The target was the Knr4/Smi1-like domain-containing protein from Deinococcus.

Target sequence: MSALTLARVLAQHFPQVRAHVRAGVTSAALDAAETSLGFPFPQEVRDTYQAADGQDAPLPGVLLGLTWLPLDEVVREHAAWLELAADDASLTSRPAGAVQPVTFSARWLPFASDGAGNGLAVDLDPGPAGKAGQIITYGPDERERLVLAPNLPAFFCWVAEQIGAGRVTVKGDDVRLGGQASFLDAARILF

Starting binder sequence: SEEELIEELVKKYGLTEEEVEVLKEMIKKKGLEMLKKRLKIWEKVHKKRGDFSNFIKILKRKLR

Predicted complex (target, then binder):
């Protein structure tokens, strides 16, 4: 539902943008992705990807400048990050203790990317102050991890609200929220 | 070494002088090992769907 709302809002506000939201995946594709990653996805994640399967071109990113990854790219990005995963006690989060101090967790679903190693994930391995399904920032430039939303539909709803309110501009591949060229930088102020 | 890595990247991706300066600034501010880590991530995860010029643009933005 929230994924379809986002797709409609994008089409209404940015009809000339070259990246389009893809049709949703089958239940079988989700079952295969769960097998590849080794854990069941929350129903709200399954519902999101059954409604729409990310974007068909990497730029402009439809999630406020971040590329919304198709499911097959979520699986590939997860596998790649897992090879690089490590504990790192210098990592922090906001709220404190909400996100485990790791570079990546096997139970994160990386669904959005800036194309340079930073992105958003569905966090199914939260710290003591967090909740499973929370939407987090991560990556080498996101050393203080932010909790952006309690779940994926809430995050998509919030994104759709920003676009619907006229706060997002797109010029070529450049996407701005309230004049800010990087959503991840803007998020440090907003959240 | 910094010089060797930058020369390899120029050969491999055809970098502009501006792009080289971004890489030098990245090394200065974050270190050579951090750039190597970022390159490994990009090549493993992002190379197929993106290009190196876009990667450099994002790095520049992150350097402030």
């Amino acid at each position: 539902m929230s994924a379809l709302t986002l797709a409609r809002v994008l089409a209404q506000h940015f009809p000339q943008v070259r990246a389009h939201v893809r049709a949703g995946v089958t239940s079988a594709a989700l079952d295969a992705a769960e097998t590849s990653l080794g854990f069941p996805f929350p129903q709200e994640v399954r519902d999101t990807y059954q409604a729409a399967d990310g974007q068909d071109a990497p730029l402009p990113g439809v999630l406020l400048g971040l590329t919304w990854l198709p499911l097959d790219e979520v699986v590939r990005e997860h596998a790649a990050w897992l090879e690089l995963a490590a504990d790192d006690a210098s990592l922090t989060s906001r709220p404190a203790g909400a996100v485990q101090p790791v570079t990546f967790s096997a139970r994160w679903l990386p669904f959005a990317s800036d194309g340079a190693g930073n992105g958003l994930a569905v966090d199914l391995d939260p710290g003591p102050a967090g909740k499973a399904g929370q939407i987090i920032t991560y990556g080498p430039d996101e050393r203080e991890r932010l909790v952006l939303a309690p779940n994926l539909p809430a995050f998509f709803c919030w994104v759709a609200e920003q676009i619907g309110a006229g706060r997002v501009t797109v010029k070529g591949d450049d996407v701005r929220l309230g004049g800010q060229a990087s959503f991840l930088d803007a998020a440090r102020i907003l959240f | 070494s910094e010089e060797e890595l930058i020369e390899e990247l120029v050969k491999k991706y055809g970098l502009t002088e501006e792009e080289v300066e971004v890489l030098k600034e990245m090394i200065k501010k974050k270190g050579l090992e951090m750039l190597k880590k970022r390159l490994k991530i990009w090549e493993k995860v992002h190379k197929k769907r993106g290009d190196f010029s876009n990667f450099i643009k994002i790095l520049k933005r992150k350097l402030r």

All structures and binding effects described here were computed, not measured.

## Mutant 1: H46F

The substitution H46F, in helix 3 of the binder, gave a large predicted gain. His46 had touched target Gly115 and Ala116 and hydrogen-bonded to the Gly117 backbone. In a shifted pose, Phe46 lay against target Leu69, Ser113 and Gly115. A nonpolar ring probably suited the surface around this leucine, enough to offset binder Arg49 losing its bonds to target Glu77 and Ser113. This mutant became the running best.

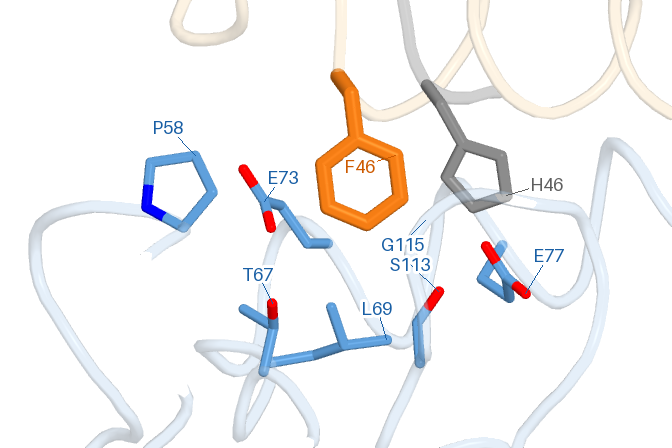
H46F, with the old side chain in gray, the new one in orange and target residues, including Leu69, Ser113 and Gly115, in blue. Here and below, any dashes link polar atoms that lie close in one sampled model; the text counts only contacts that most of the models share.

## Mutant 2: L59F

In helix 4, L59F was predicted to be very damaging. Binder Leu59 had only grazed target Ala116, and phenylalanine found no lasting contact. Elsewhere, binder Lys37, Arg38 and Lys40 each lost an interaction with the target. The larger ring may have disturbed how the binder's own helices fitted together, and the leucine was retained.

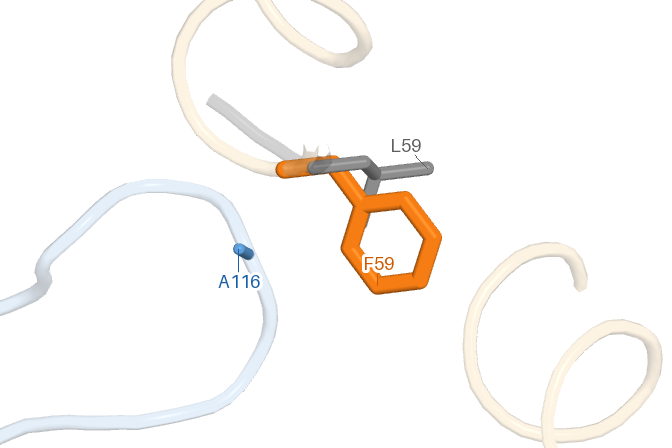
L59F, shown with target Ala116.

## Mutant 3: I41L

Predicted affinity decreased sharply with I41L, in helix 3. Binder Ile41 had rested on a hydrophobic patch formed by target Ala80, Trp81 and Leu84. Leucine kept Trp81 but exchanged the other two for Pro140 as the pose moved. Because these side chains are isomers, the result suggested that the position of the branch mattered, beyond hydrophobicity alone.

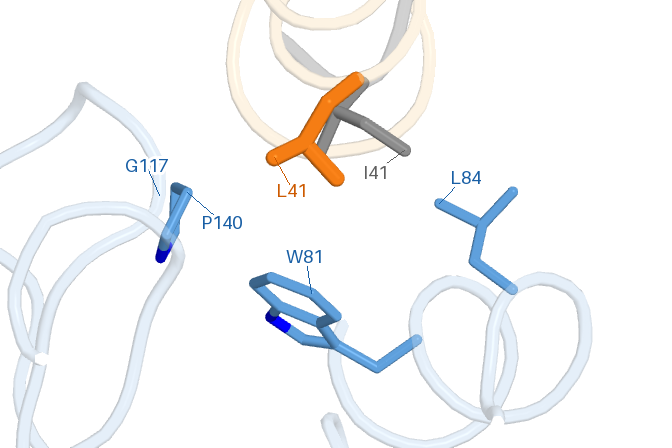
I41L near target Trp81, Leu84 and Pro140, with the old binder superimposed on the new pose.

## Mutant 4: R38K

R38K, also in helix 3, brought a large predicted loss. Like arginine, lysine formed a salt bridge with target Asp141 and a hydrogen bond to the Ala116 backbone, but it lacked arginine's packing against Ala116 and Pro140. Positive charge was apparently not sufficient here, perhaps because the broad, flat guanidinium group also supplied a contact surface.

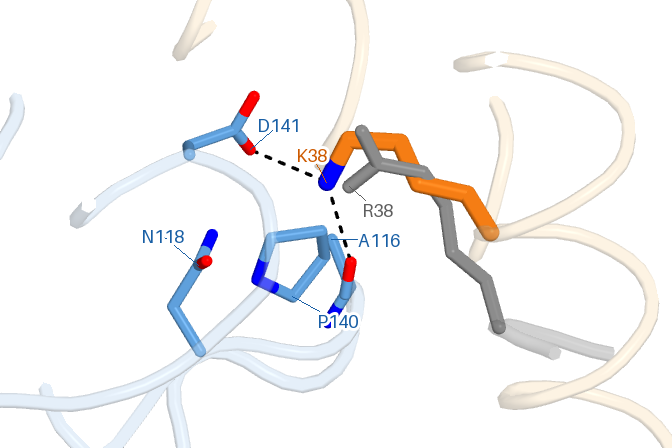
R38K among target Ala116, Asn118, Pro140 and Asp141.

## Mutant 5: I41V

Shortening binder residue 41 through I41V was predicted to be very harmful. Valine still met target Trp81 but no longer reached Ala80 or Leu84, and the backbone of binder Val45 lost its hydrogen bond to target Arg76. Valine shares the beta branching of isoleucine, so this result and I41L together implied that the site needed both that shape and its full length.

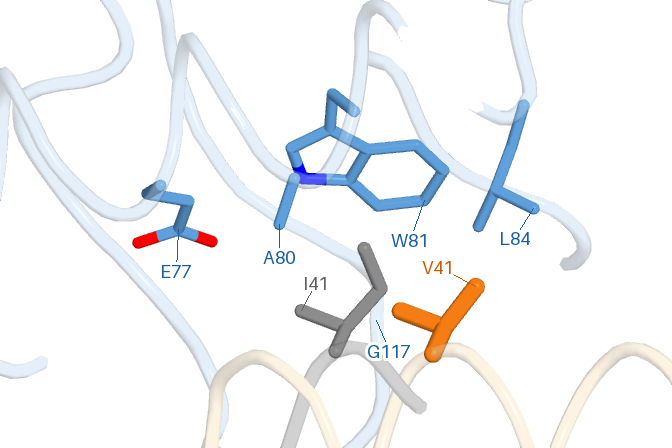
I41V beside target Ala80, Trp81 and Leu84.

## Mutant 6: M34I

A large predicted loss followed M34I, early in helix 3. Binder Met34 had leaned against target Pro140, whereas isoleucine made no persistent contact, and binder residues 37, 38 and 40 also lost interactions. The long, flexible methionine could probably reach the proline ring where a shorter, branched side chain could not.

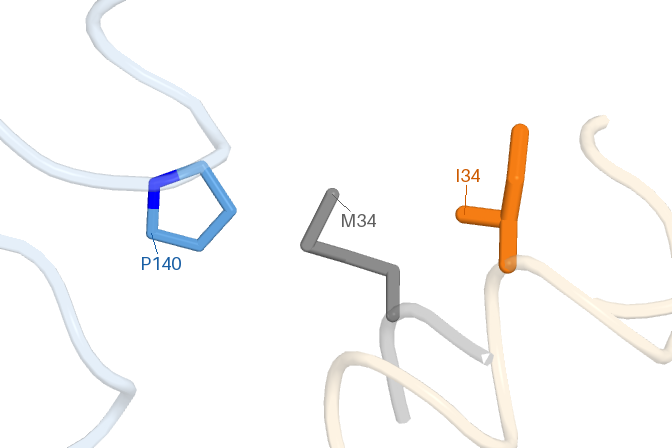
M34I, shown with target Pro140.

## Mutant 7: R64E

Reversing the charge of the binder's last residue with R64E decreased predicted affinity. Neither side chain held a stable contact with the target, so direct interactions did not explain the result. The pose did change, however, separating binder Lys30 from target Asp141 and binder Met34 from target Pro140, which suggested an indirect effect.

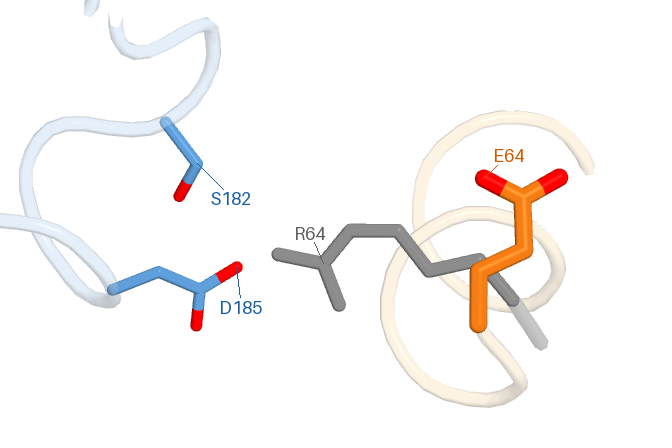
R64E, shown with target Ser182 and Asp185.

## Mutant 8: V45A and R49K

V45A in helix 3 and R49K in the following loop were together predicted to be strongly damaging. Binder Val45 had contacted target Glu73, Arg76 and Glu77, of which alanine kept only Glu77. Binder Lys49 preserved the salt bridge to target Glu73 and the hydrogen bond to the Asp56 backbone, but lost arginine's bond to the Gln55 backbone and its contact with Pro70. Either the reduced bulk or the smaller set of hydrogen-bond donors could have been responsible.

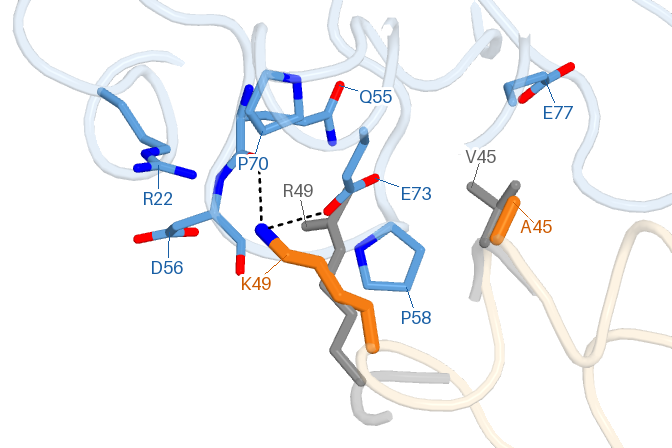
V45A and R49K with target Gln55, Asp56, Pro70, Glu73 and Glu77.

## Mutant 9: K44L

The helix 3 substitution K44L gave a predicted loss. Leucine maintained the contact with target Ala80 but could not replace lysine's salt bridge to Glu83. The backbone hydrogen bonds from binder residues 44 and 45 to target Arg76 also disappeared. The mutant seemed to have surrendered polar interactions without finding new hydrophobic partners.

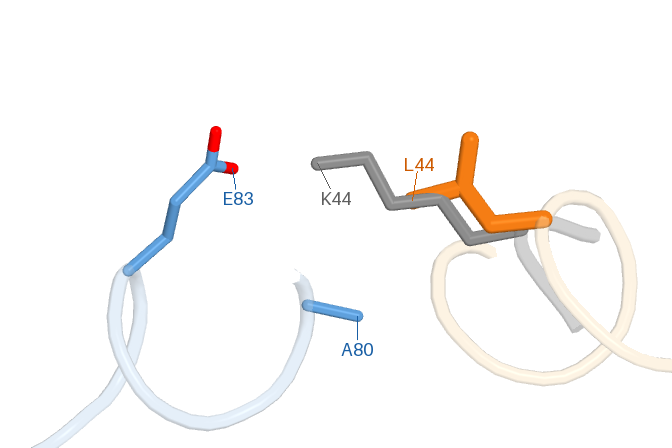
K44L beside target Ala80 and Glu83.

## Mutant 10: I41H and K44I

When I41H and K44I were combined in helix 3, predicted affinity fell steeply. Binder His41 hydrogen-bonded to target Glu77 and Trp81 but left Ala80 and Leu84. Binder Ile44 kept target Ala80 while losing the links to Arg76 and Glu83. The new hydrogen bonds apparently did not compensate, although the cost could not be divided between the substitutions.

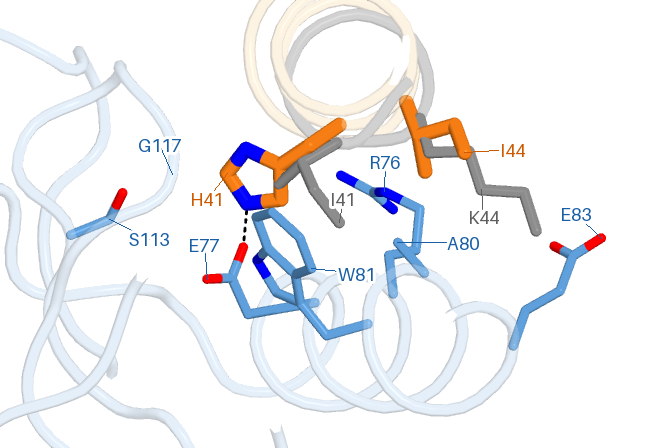
I41H and K44I with target Arg76, Glu77, Ala80, Trp81 and Glu83.

## Mutant 11: R64H

At the binder's C terminus, R64H was predicted to be highly harmful. Histidine, like arginine, had no regular partner on the target, leaving the size of the effect unexplained. As with R64E, binder Lys30, Met34 and Lys37 lost contacts, so the terminal residue may have influenced the interface from a distance.

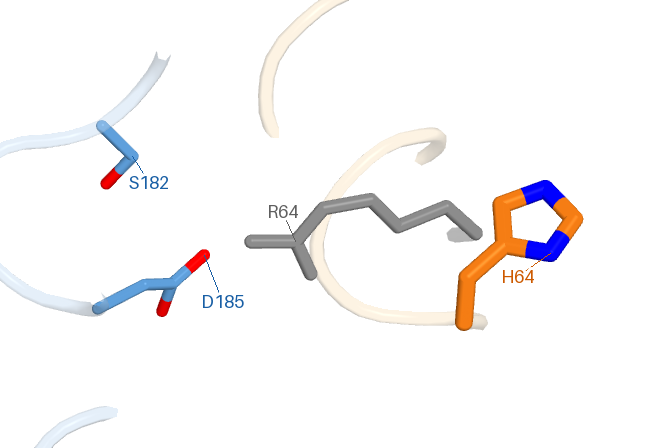
R64H, shown with target Ser182 and Asp185.

## Mutant 12: N54D

Predicted affinity increased with N54D, in helix 4. Both asparagine and aspartate lay against target Leu59, so the contacts offered no explanation. One possibility was that a negative charge near the start of the helix stabilized the binder itself. The mutant, carrying H46F and N54D, became the running best.

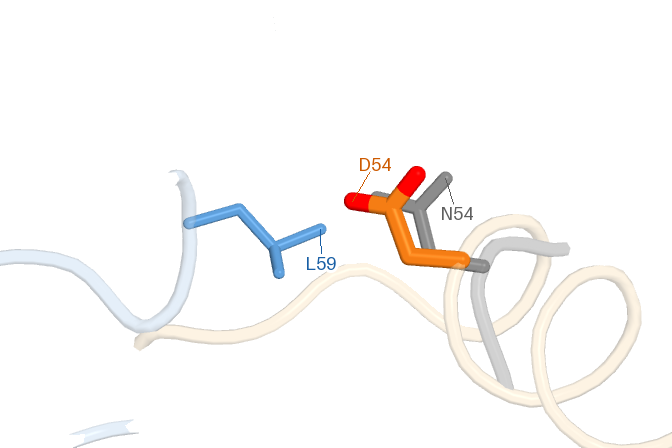
N54D beside target Leu59.

## Mutant 13: R38H

Against the new running best, R38H in helix 3 produced a large predicted loss. Histidine retained the interactions with target Ala116 but lost Pro140, and a hydrogen bond replaced the salt bridge to Asp141. The binder also moved on the target. Since histidine is shorter and mostly neutral, this result and R38K suggested that the site favored arginine's combination of reach, charge and surface.

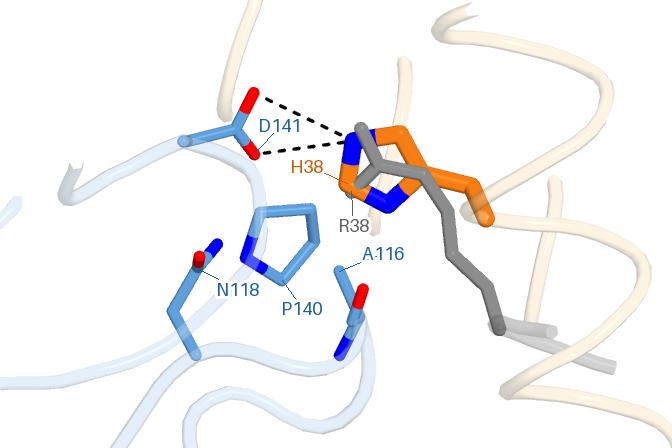
R38H among target Ala116, Asn118, Pro140 and Asp141.

## Mutant 14: V45F

Enlarging binder residue 45 in helix 3 through V45F was predicted to be severely damaging. Valine had fitted against target Glu73, Arg76 and Glu77, but the mutant could not be placed reliably on the target, so its contacts were unknown. The phenyl ring was plausibly too large for the space between the two helices.

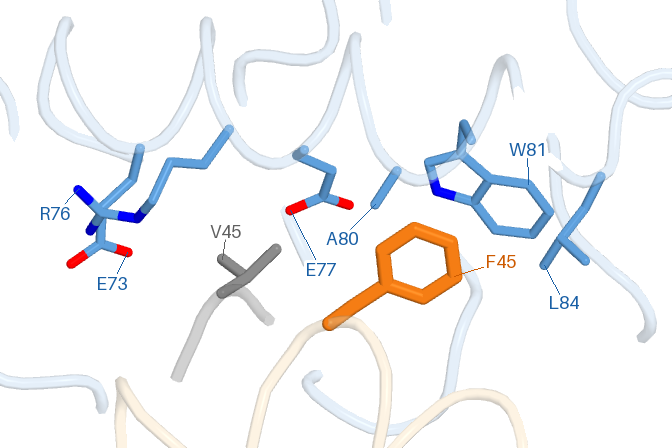
V45F, shown with target Glu73, Arg76, Glu77 and Ala80.

## Mutant 15: F46Q and R49L

Pairing F46Q in helix 3 with R49L in the adjacent loop greatly decreased predicted affinity. Binder Gln46 hydrogen-bonded to target Glu77 and Ser113 but gave up the ring's contacts with Pro58, Thr67 and Leu69. Binder Leu49 only skimmed the surface, without arginine's bonds to target Gln55, Asp56 and Glu73. Each position probably received unsuitable chemistry, polar in place of packing and nonpolar in place of hydrogen bonding, but neither substitution was tested alone.

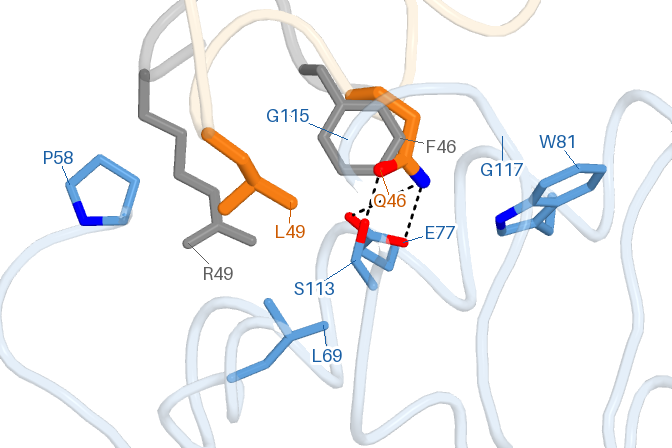
F46Q and R49L near target Pro58, Leu69, Glu77 and Ser113, with the old binder superimposed on the new pose.

## Mutant 16: K37I and K40F

The helix 3 pair K37I and K40F was predicted to be advantageous. Binder Lys37 had touched target Leu84, whereas its replacement met Trp81. Binder residue 40 traded a salt bridge with target Glu83 for packing across Ala80, Glu83 and Leu84, and binder Lys44 also lost its bridge to that glutamate. Fuller coverage of the hydrophobic patch probably outweighed these ion pairs, though neither substitution could be credited separately. Both were carried into the running best.

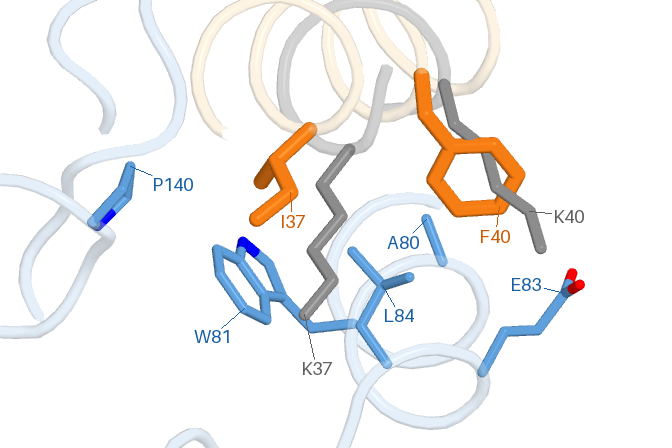
K37I and K40F with target Ala80, Trp81, Glu83 and Leu84.

## Mutant 17: R49F and K62N

R49F in the loop, together with K62N in helix 4, led to a large predicted loss. Binder Phe49 covered much the same surface as arginine but could not bond to the backbone of target Gln55 and Asp56 or pair with Glu73. Binder Asn62 made only glancing contacts where lysine had formed salt bridges with target Asp114 and Asp141. Removing positive charge from either acidic site could have contributed.

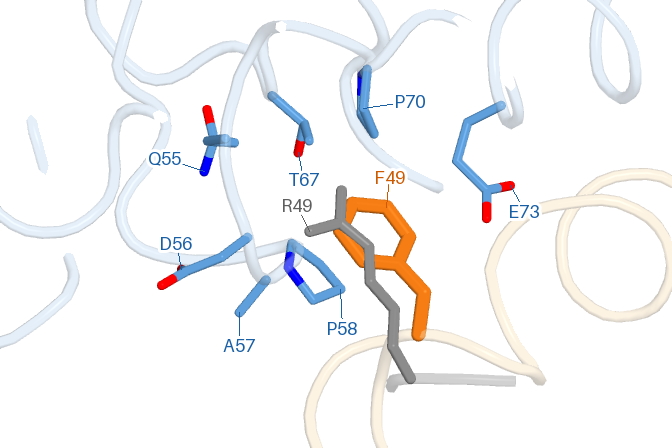
R49F among target Gln55, Asp56, Pro58, Pro70 and Glu73.

## The final design and the target's preferences

The best design overall was mutant 16, which carried K37I, K40F, H46F and N54D. It showed a large predicted gain over the starting binder, and its interface was modelled with confidence.

Final binder sequence: SEEELIEELVKKYGLTEEEVEVLKEMIKKKGLEMLKIRLFIWEKVFKKRGDFSDFIKILKRKLR

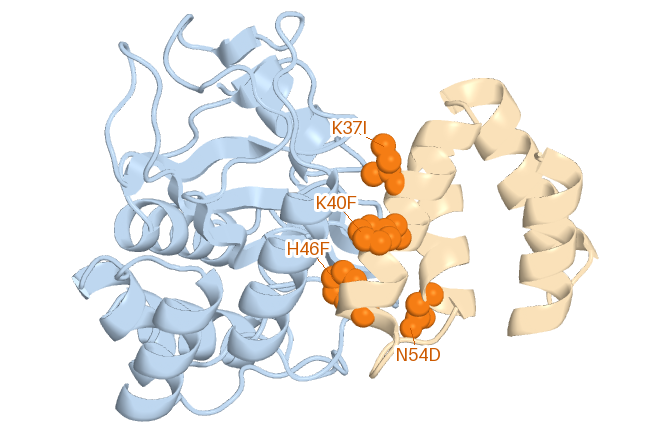
The final complex, with the target in pale blue, the binder in pale orange and side chains that differ from the start as orange spheres.

The predictions favored a binder whose helix 3 presented a closely fitted hydrophobic face. This meant an aromatic ring at position 46 beside target Leu69, a compact valine at 45, and isoleucine at 41 against target Ala80, Trp81 and Leu84. Nonpolar residues at binder positions 37 and 40, tested only together, extended that face, while methionine at 34 reached target Pro140.

Around this face, the predictions favored long, positive side chains opposite acidic groups. The clearest case was binder Arg38 with target Asp141. Binder Arg49 with target Glu73, and binder Lys62 with target Asp114 and Asp141, were supported only by double mutants. Lysine was also preferred to leucine at binder position 44, and aspartate to asparagine at 54.

The computed results argued against a bulky ring at binder position 45, against replacing packed nonpolar residues with polar ones, and against seemingly conservative changes at 34, 38 and 41. They also favored retaining binder Leu59 and Arg64, even though these residues made little or no direct contact with the target.